# Tuning a nanobody's contacts with a BrnT family toxin

The starting design was a nanobody modelled with all three binding loops (CDRs) against its target, a BrnT family toxin from Pseudomonadota.

Target: MPKIDYGHTTFEWDDAKNASNKLKHKVSFEAALTVFFDQNHLTQTDFVKDAEQRWRTIGMAENTLILFIGHLVYDDDGTEVIRIITARKATAHERKEYYGNH

Starting nanobody: QVQLVETGGGLVQAGGSLRLSCVASGGTSSILVVGWFRQAPGKERDFVAGILWGIPVTYYQDSVKGRFTISRDNAKNTVYLQMNSLKPEDTAVYYCKATVGRYILSGDWEDVWGRGTLVTVSS

Predicted starting complex, target first:
Amino acid sequence: MPKIDYGHTTFEWDDAKNASNKLKHKVSFEAALTVFFDQNHLTQTDFVKDAEQRWRTIGMAENTLILFIGHLVYDDDGTEVIRIITARKATAHERKEYYGNH
Amino acid sequence: QVQLVETGGGLVQAGGSLRLSCVASGGTSSILVVGWFRQAPGKERDFVAGILWGIPVTYYQDSVKGRFTISRDNAKNTVYLQMNSLKPEDTAVYYCKATVGRYILSGDWEDVWGRGTLVTVSS
Repeated sequence: MPKIDYGHTTFEWDDAKNASNKLKHKVSFEAALTVFFDQNHLTQTDFVKDAEQRWRTIGMAENTLILFIGHLVYDDDGTEVIRIITARKATAHERKEYYGNH
Repeated sequence: QVQLVETGGGLVQAGGSLRLSCVASGGTSSILVVGWFRQAPGKERDFVAGILWGIPVTYYQDSVKGRFTISRDNAKNTVYLQMNSLKPEDTAVYYCKATVGRYILSGDWEDVWGRGTLVTVSS
């Protein structure tokens, strides 16, 4: 179920996953999605689980923290769907990855 | 293609206020982010404030937080920069920028700039 429509893209997530992510990582998916508007975000394939390609995106959120986001991306009849699965602060290595590409 | 026109610049005394407007036209459904940038004489163009086109998320350079407010009126395809408590250091040409793209993860983003509007803050 889409949570946010944004032009030709929708963002979605499981509410229970968002709640557990807030408890574990102190990051809400609402805040994390702002990473996708960082013009310098680094987005790459991560791994395959249950026949689905998982992606990783590293970028700067609204609050200036560098975050790691694990997500899916797929096309639904011309609409880009980004499904957020996990979000957390980037590790030191991941921050170096982000700045080394920018 | 998206086109941007800035208005609202002028001469104002320190401590005063101005409101800048950026009117977008053309393929505005492709707009992802709109921002204000400024360029003082002899300086590089610096970020001032930004707003996401589709959700109410705003960004500010630290030096303008609490003094400047960015907002939008999507019915008018217009983004505003309300500038309060102006300082001589705010003197610059202010530019509106729209980042456009059909998809967020496609990597096909491009920037469109307005022609700028001059703001002069006298002491």

Numbering runs sequentially along each chain, and residues belong to the nanobody unless marked as the target's. The structures and the direction of every binding change were computed, and none was checked by experiment.

CDR1 and CDR2 gathered around target Y6, which hydrogen-bonded to the backbones of L32, W53 and G54. In CDR3, I104 and L105 covered a hydrophobic patch that included target F11, F36, F37 and I82, while their backbones bonded to target E80. Nearby, W109 and D111 met target Q39. Each candidate was built from and compared with the reference, the best design up to that point.

## The CDR3 rim and the CDR2 edge

W109V replaced a tryptophan that rested against target F37 and Q39. It was predicted to be neutral. Valine made no lasting contact, and CDR1 lost packing against target Y6 and F37, but the nanobody's V33, G35 and F37 now reached target Q39, which may have compensated.

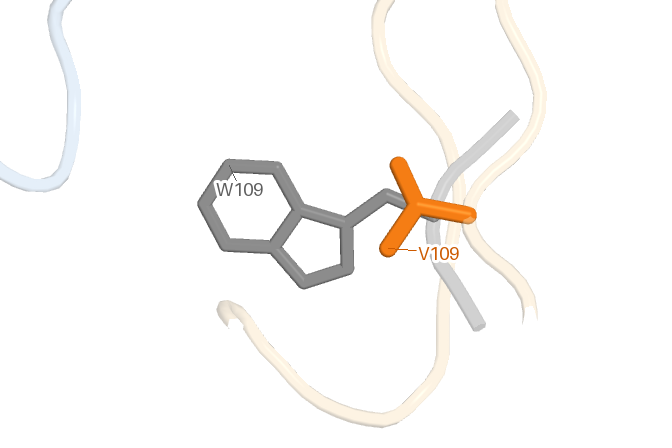
W109V is shown with the old binder overlaid on the new pose, the old side chain gray and the new orange; target residues, blue in close-ups, are too distant to appear here. Only one of the repeated predictions is pictured each time, with dashes for its possible hydrogen bonds; the text follows the consensus of the predictions, so the two can differ.

V57H altered a CDR2 valine lying against target T34 and E62. Computed binding stayed about level. Histidine kept both neighbours and added a hydrogen bond to target E62, perhaps worth little because water competes for such bonds.

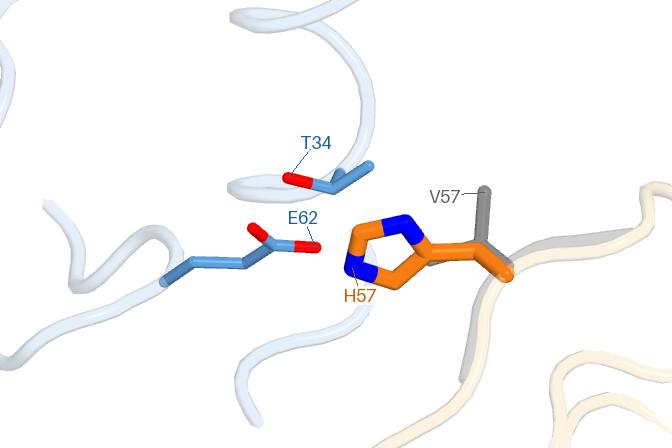
V57H is shown beside target T34 and E62.

V57I lengthened the same valine, next to target T34 and E62, by one carbon. Predicted affinity hardly moved. Isoleucine touched the same residues, suggesting that this site tolerated both polar and nonpolar side chains without rewarding either. V57 stayed.

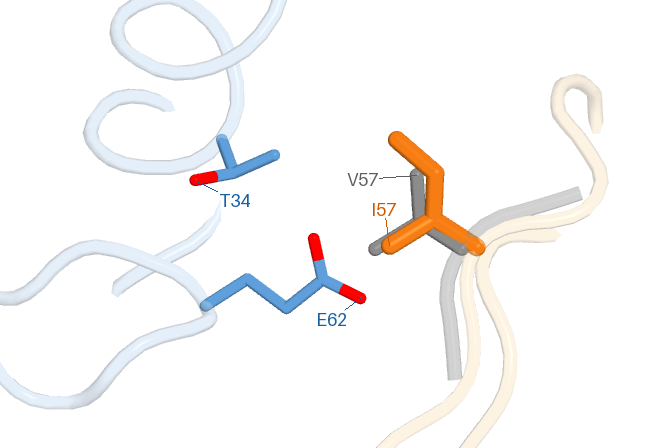
V57I appears with target T34 and E62.

## CDR1 and CDR3 at the aromatic patch

L32N put a polar amide in place of a leucine that engaged target Y6 through both packing and a backbone hydrogen bond. Predicted affinity fell steeply. The nanobody could not be placed reliably, so its new contacts were unknown. Asparagine was probably a poor substitute for leucine's nonpolar surface beside the ring.

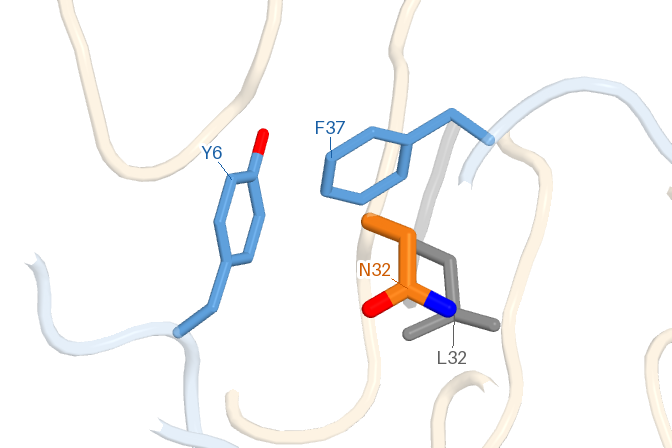
L32N is drawn with target Y6 and F37.

I104D changed the isoleucine nestled among target T9, F11, F36, F37 and I82. This candidate underperformed badly in silico, and no trustworthy pose emerged. Burying a carboxylate among hydrophobic groups is costly, and nearby target E80 may have added repulsion.

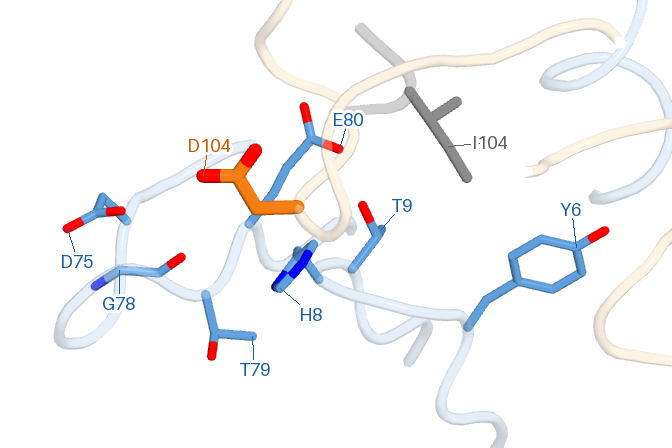
I104D is overlaid on the earlier design's pose, with target Y6, H8, T9, D75, G78, T79 and E80.

## CDR3 around target H8, Q39 and E80

W109R exchanged the ring on target F37 and Q39 for a flexible, positive side chain. Computed binding was essentially unchanged. Arginine only grazed target H41, and L105 lost target V73. New contacts may have offset this: K97 and T99 engaged target Q39, and the nanobody's D62 bonded to target T64.

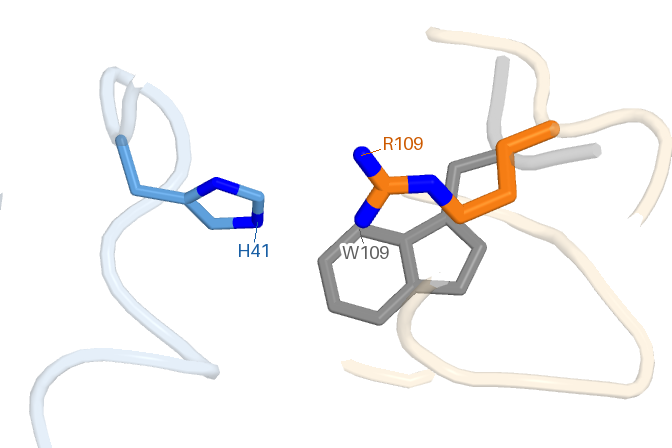
W109R is shown near target H41, with the old binder overlaid on the new pose.

Y103H replaced a tyrosine that leaned on target H8 and E80 and hydrogen-bonded to the backbone of target G78. The mutation was predicted to be neutral. Histidine reproduced these contacts, so a smaller polar ring apparently sufficed.

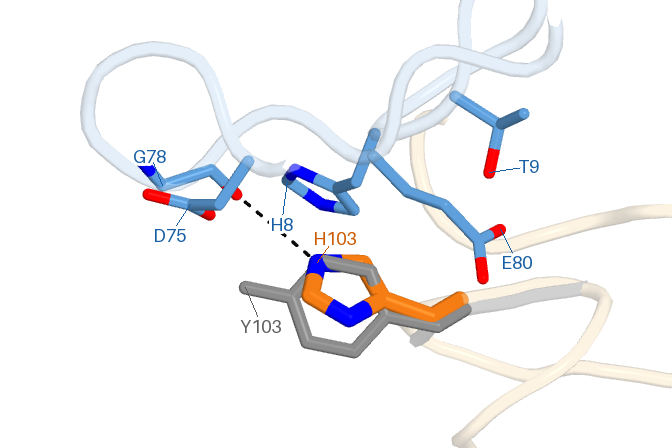
Y103H appears among target H8, T9, D75, G78 and E80.

W109Y offered target F37 and Q39 a different aromatic partner in place of tryptophan. By the model, this candidate was far less likely to bind, and its placement was uncertain. Since valine and arginine were tolerated, losing tryptophan could not alone be the cause, and the contacts left the result unexplained.

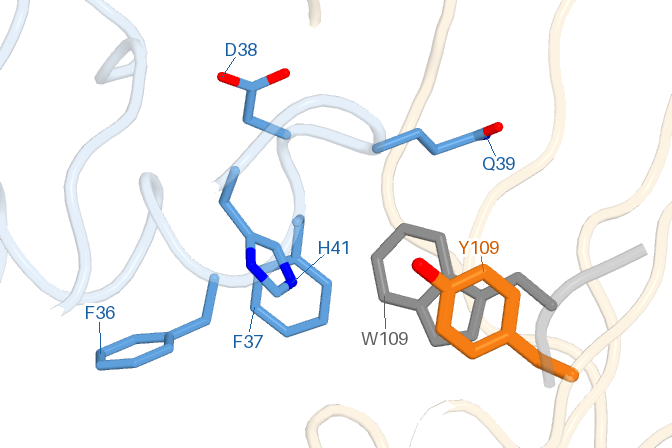
W109Y is drawn with target F36, F37, D38, Q39 and H41.

T99N changed a threonine that only brushed target Q39. Predicted affinity rose, and this candidate replaced the starting design as the reference. Asparagine hydrogen-bonded to target Q39, plausibly because its amide reached farther than threonine's hydroxyl. S106 also gained a hydrogen bond to target E80.

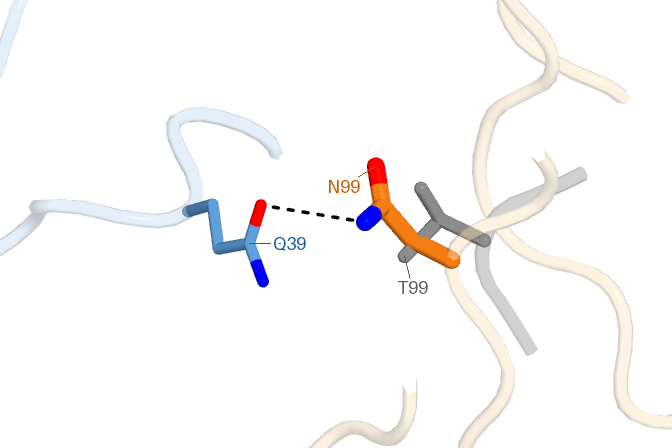
T99N is shown beside target Q39.

S29G+S106E altered a CDR1 serine that skimmed target G7 and H8, along with the CDR3 serine bonded to target E80. Computed binding went down. G29 remained marginal, while E106 kept only the backbone bond and brought its negative charge close to target E80. Repulsion was a likely cause, although neither mutation was tested alone.

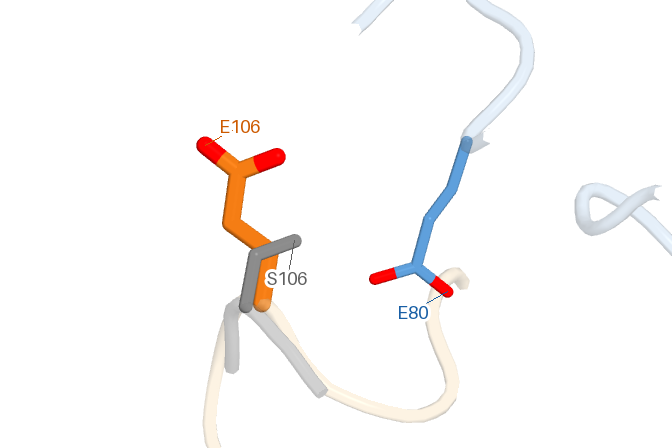
S106E is shown beside target E80.

## Target Y6, F37 and the surrounding surface

G54R added a long side chain where glycine had offered just a backbone hydrogen bond to target Y6. The candidate outperformed the reference in silico, so R54 was carried forward with N99. Arginine kept the bond and lay against target Y6 and G7. No salt bridge appeared, which suggested a gain from packing more than from charge.

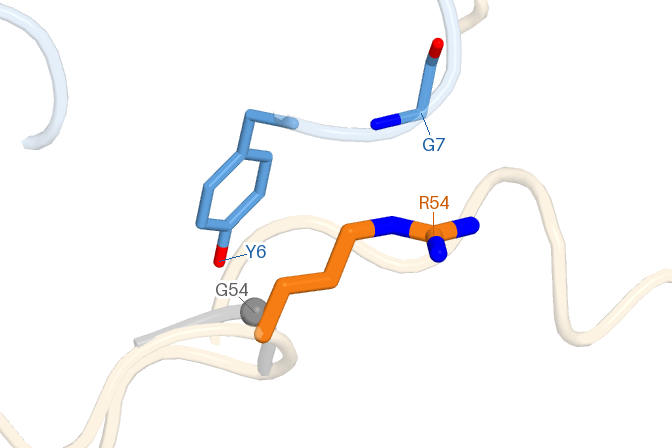
G54R appears with target Y6 and G7.

L52R+Y59K replaced the leucine touching target Y6 and F37 and the tyrosine resting on target E62. The pair was predicted to be strongly deleterious and yielded no dependable pose. Lysine could in principle suit a glutamate, making the charge beside the aromatic rings the likelier problem, but the effects were not separated.

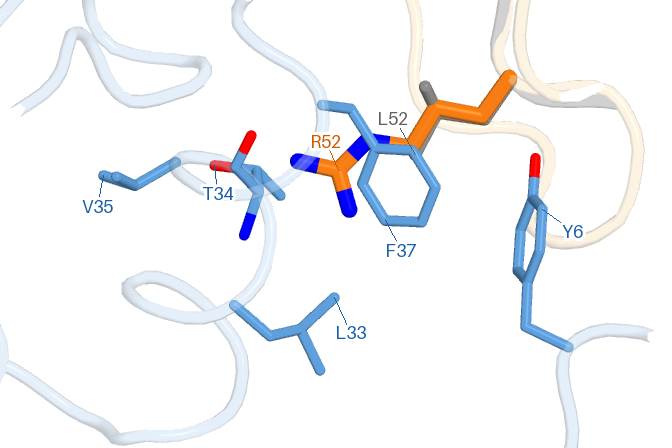
L52R is overlaid on the earlier design's pose, with target Y6, L33, T34, V35 and F37.

N99R swapped out the asparagine hydrogen-bonded to target Q39. Predicted affinity fell. Arginine lay along that glutamine and bonded to its backbone. The nanobody's V33 and F37 also met target Q39, and Y59 bonded to the backbone of target T34. However, L32 lost its packing on target Y6, and V33 and W109 left target F37. The longer side chain seemed to shift the nanobody off these aromatics.

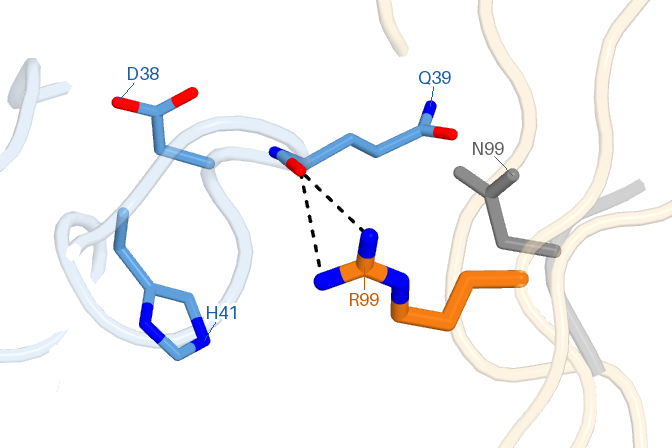
N99R is drawn with target D38, Q39 and H41.

V33I+S106Y enlarged the valine on target F37 and a serine that, in this reference, scarcely reached target E80. Computed binding went up, and both mutations joined the reference. I33 stayed on target F37, while Y106 covered target V73 and E80 and bonded to the latter through its own backbone. D111 lost its bond to target Q39. Broader packing probably outweighed that loss, though neither mutation could be credited individually.

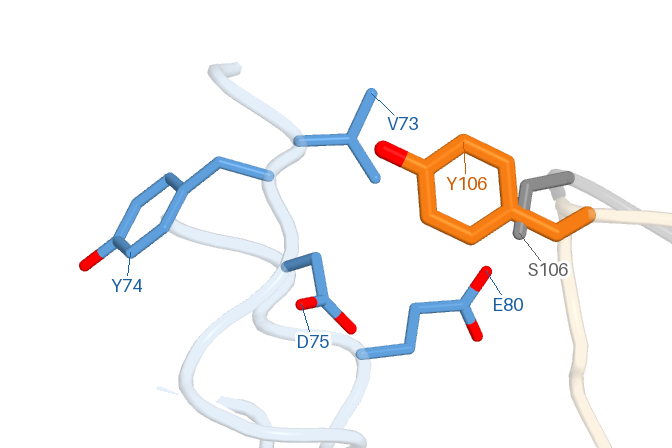
S106Y appears among target V73, Y74, D75 and E80.

I33Y+I55W put large rings in place of isoleucines touching target F37 and Y6, respectively. The model made this candidate much less likely to bind. W55 spread across target I4, Y6, F11, L33 and F37, and Y59, Y103 and Y106 found new partners. Yet Y33 moved to target Q39, W109 also lost target F37, and Y59 lost target E62. The added bulk may have displaced better-fitting contacts.

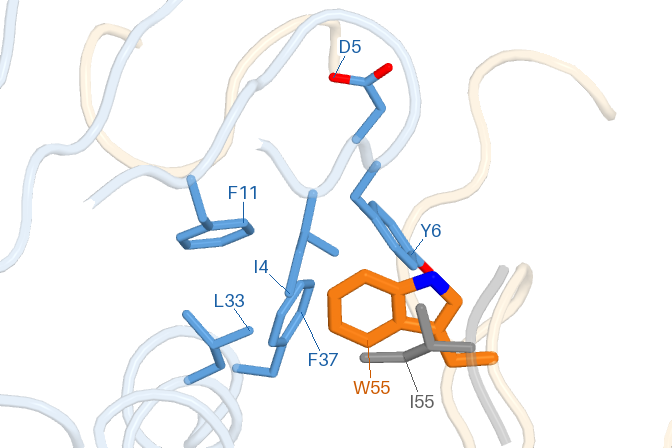
I55W is shown with target I4, D5, Y6, F11, L33 and F37.

L52A trimmed the leucine against target Y6 and F37 to a methyl group. Computed binding went down sharply. Alanine still touched both rings, and I55, T58 and Y59 gained contacts, but L32 lost its packing on target Y6 and I104 lost target F11. Leucine's volume probably helped seat the neighbouring loops, and its nonpolar character would also fit the poor result with L52R+Y59K.

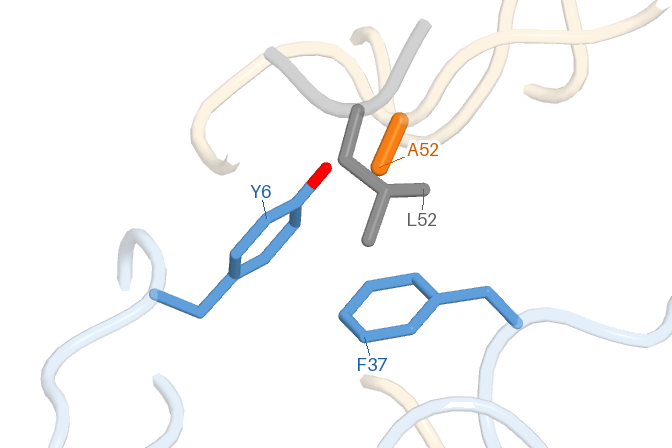
L52A is drawn with target Y6 and F37.

## The whole interface

The best design carried V33I+G54R+T99N+S106Y. It far outperformed the starting nanobody in silico, and its interface was modelled with confidence.

Final nanobody: QVQLVETGGGLVQAGGSLRLSCVASGGTSSILIVGWFRQAPGKERDFVAGILWRIPVTYYQDSVKGRFTISRDNAKNTVYLQMNSLKPEDTAVYYCKANVGRYILYGDWEDVWGRGTLVTVSS

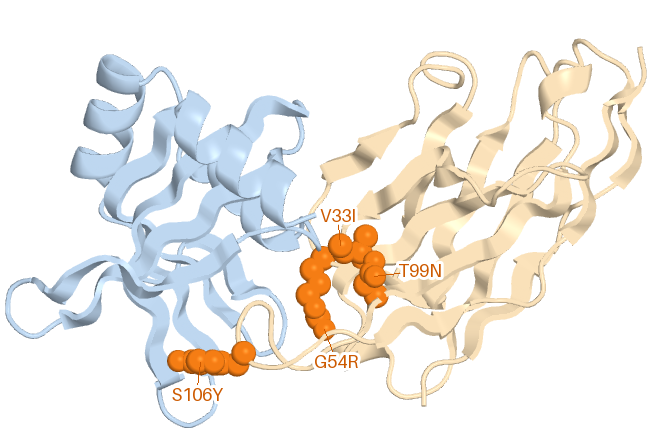
The final complex is shown with the target pale blue, the nanobody pale orange and the side chains that differ from the start as orange spheres.

Against this toxin, the predictions favored a hydrophobic core of L32, L52 and I104, flanked by I33, I55 and L105, over target Y6, F11, F36 and F37. Backbone hydrogen bonds to target Y6 and E80 framed that core. Around it, they favored a compact amide at 99 for target Q39, a long side chain at 54 against target Y6 and G7, and tyrosine at 106 together with isoleucine at 33. Positions 57 and 103 accepted the substitutions tried without gain, while 109 was erratic.

The predictions argued against polar or charged residues in the core, shrinking L52, arginine at 99, tyrosine at 109, paired large rings at 33 and 55, and probably an acid beside target E80. Added contacts were predicted to help only in candidates that preserved the existing packing on target Y6 and F37.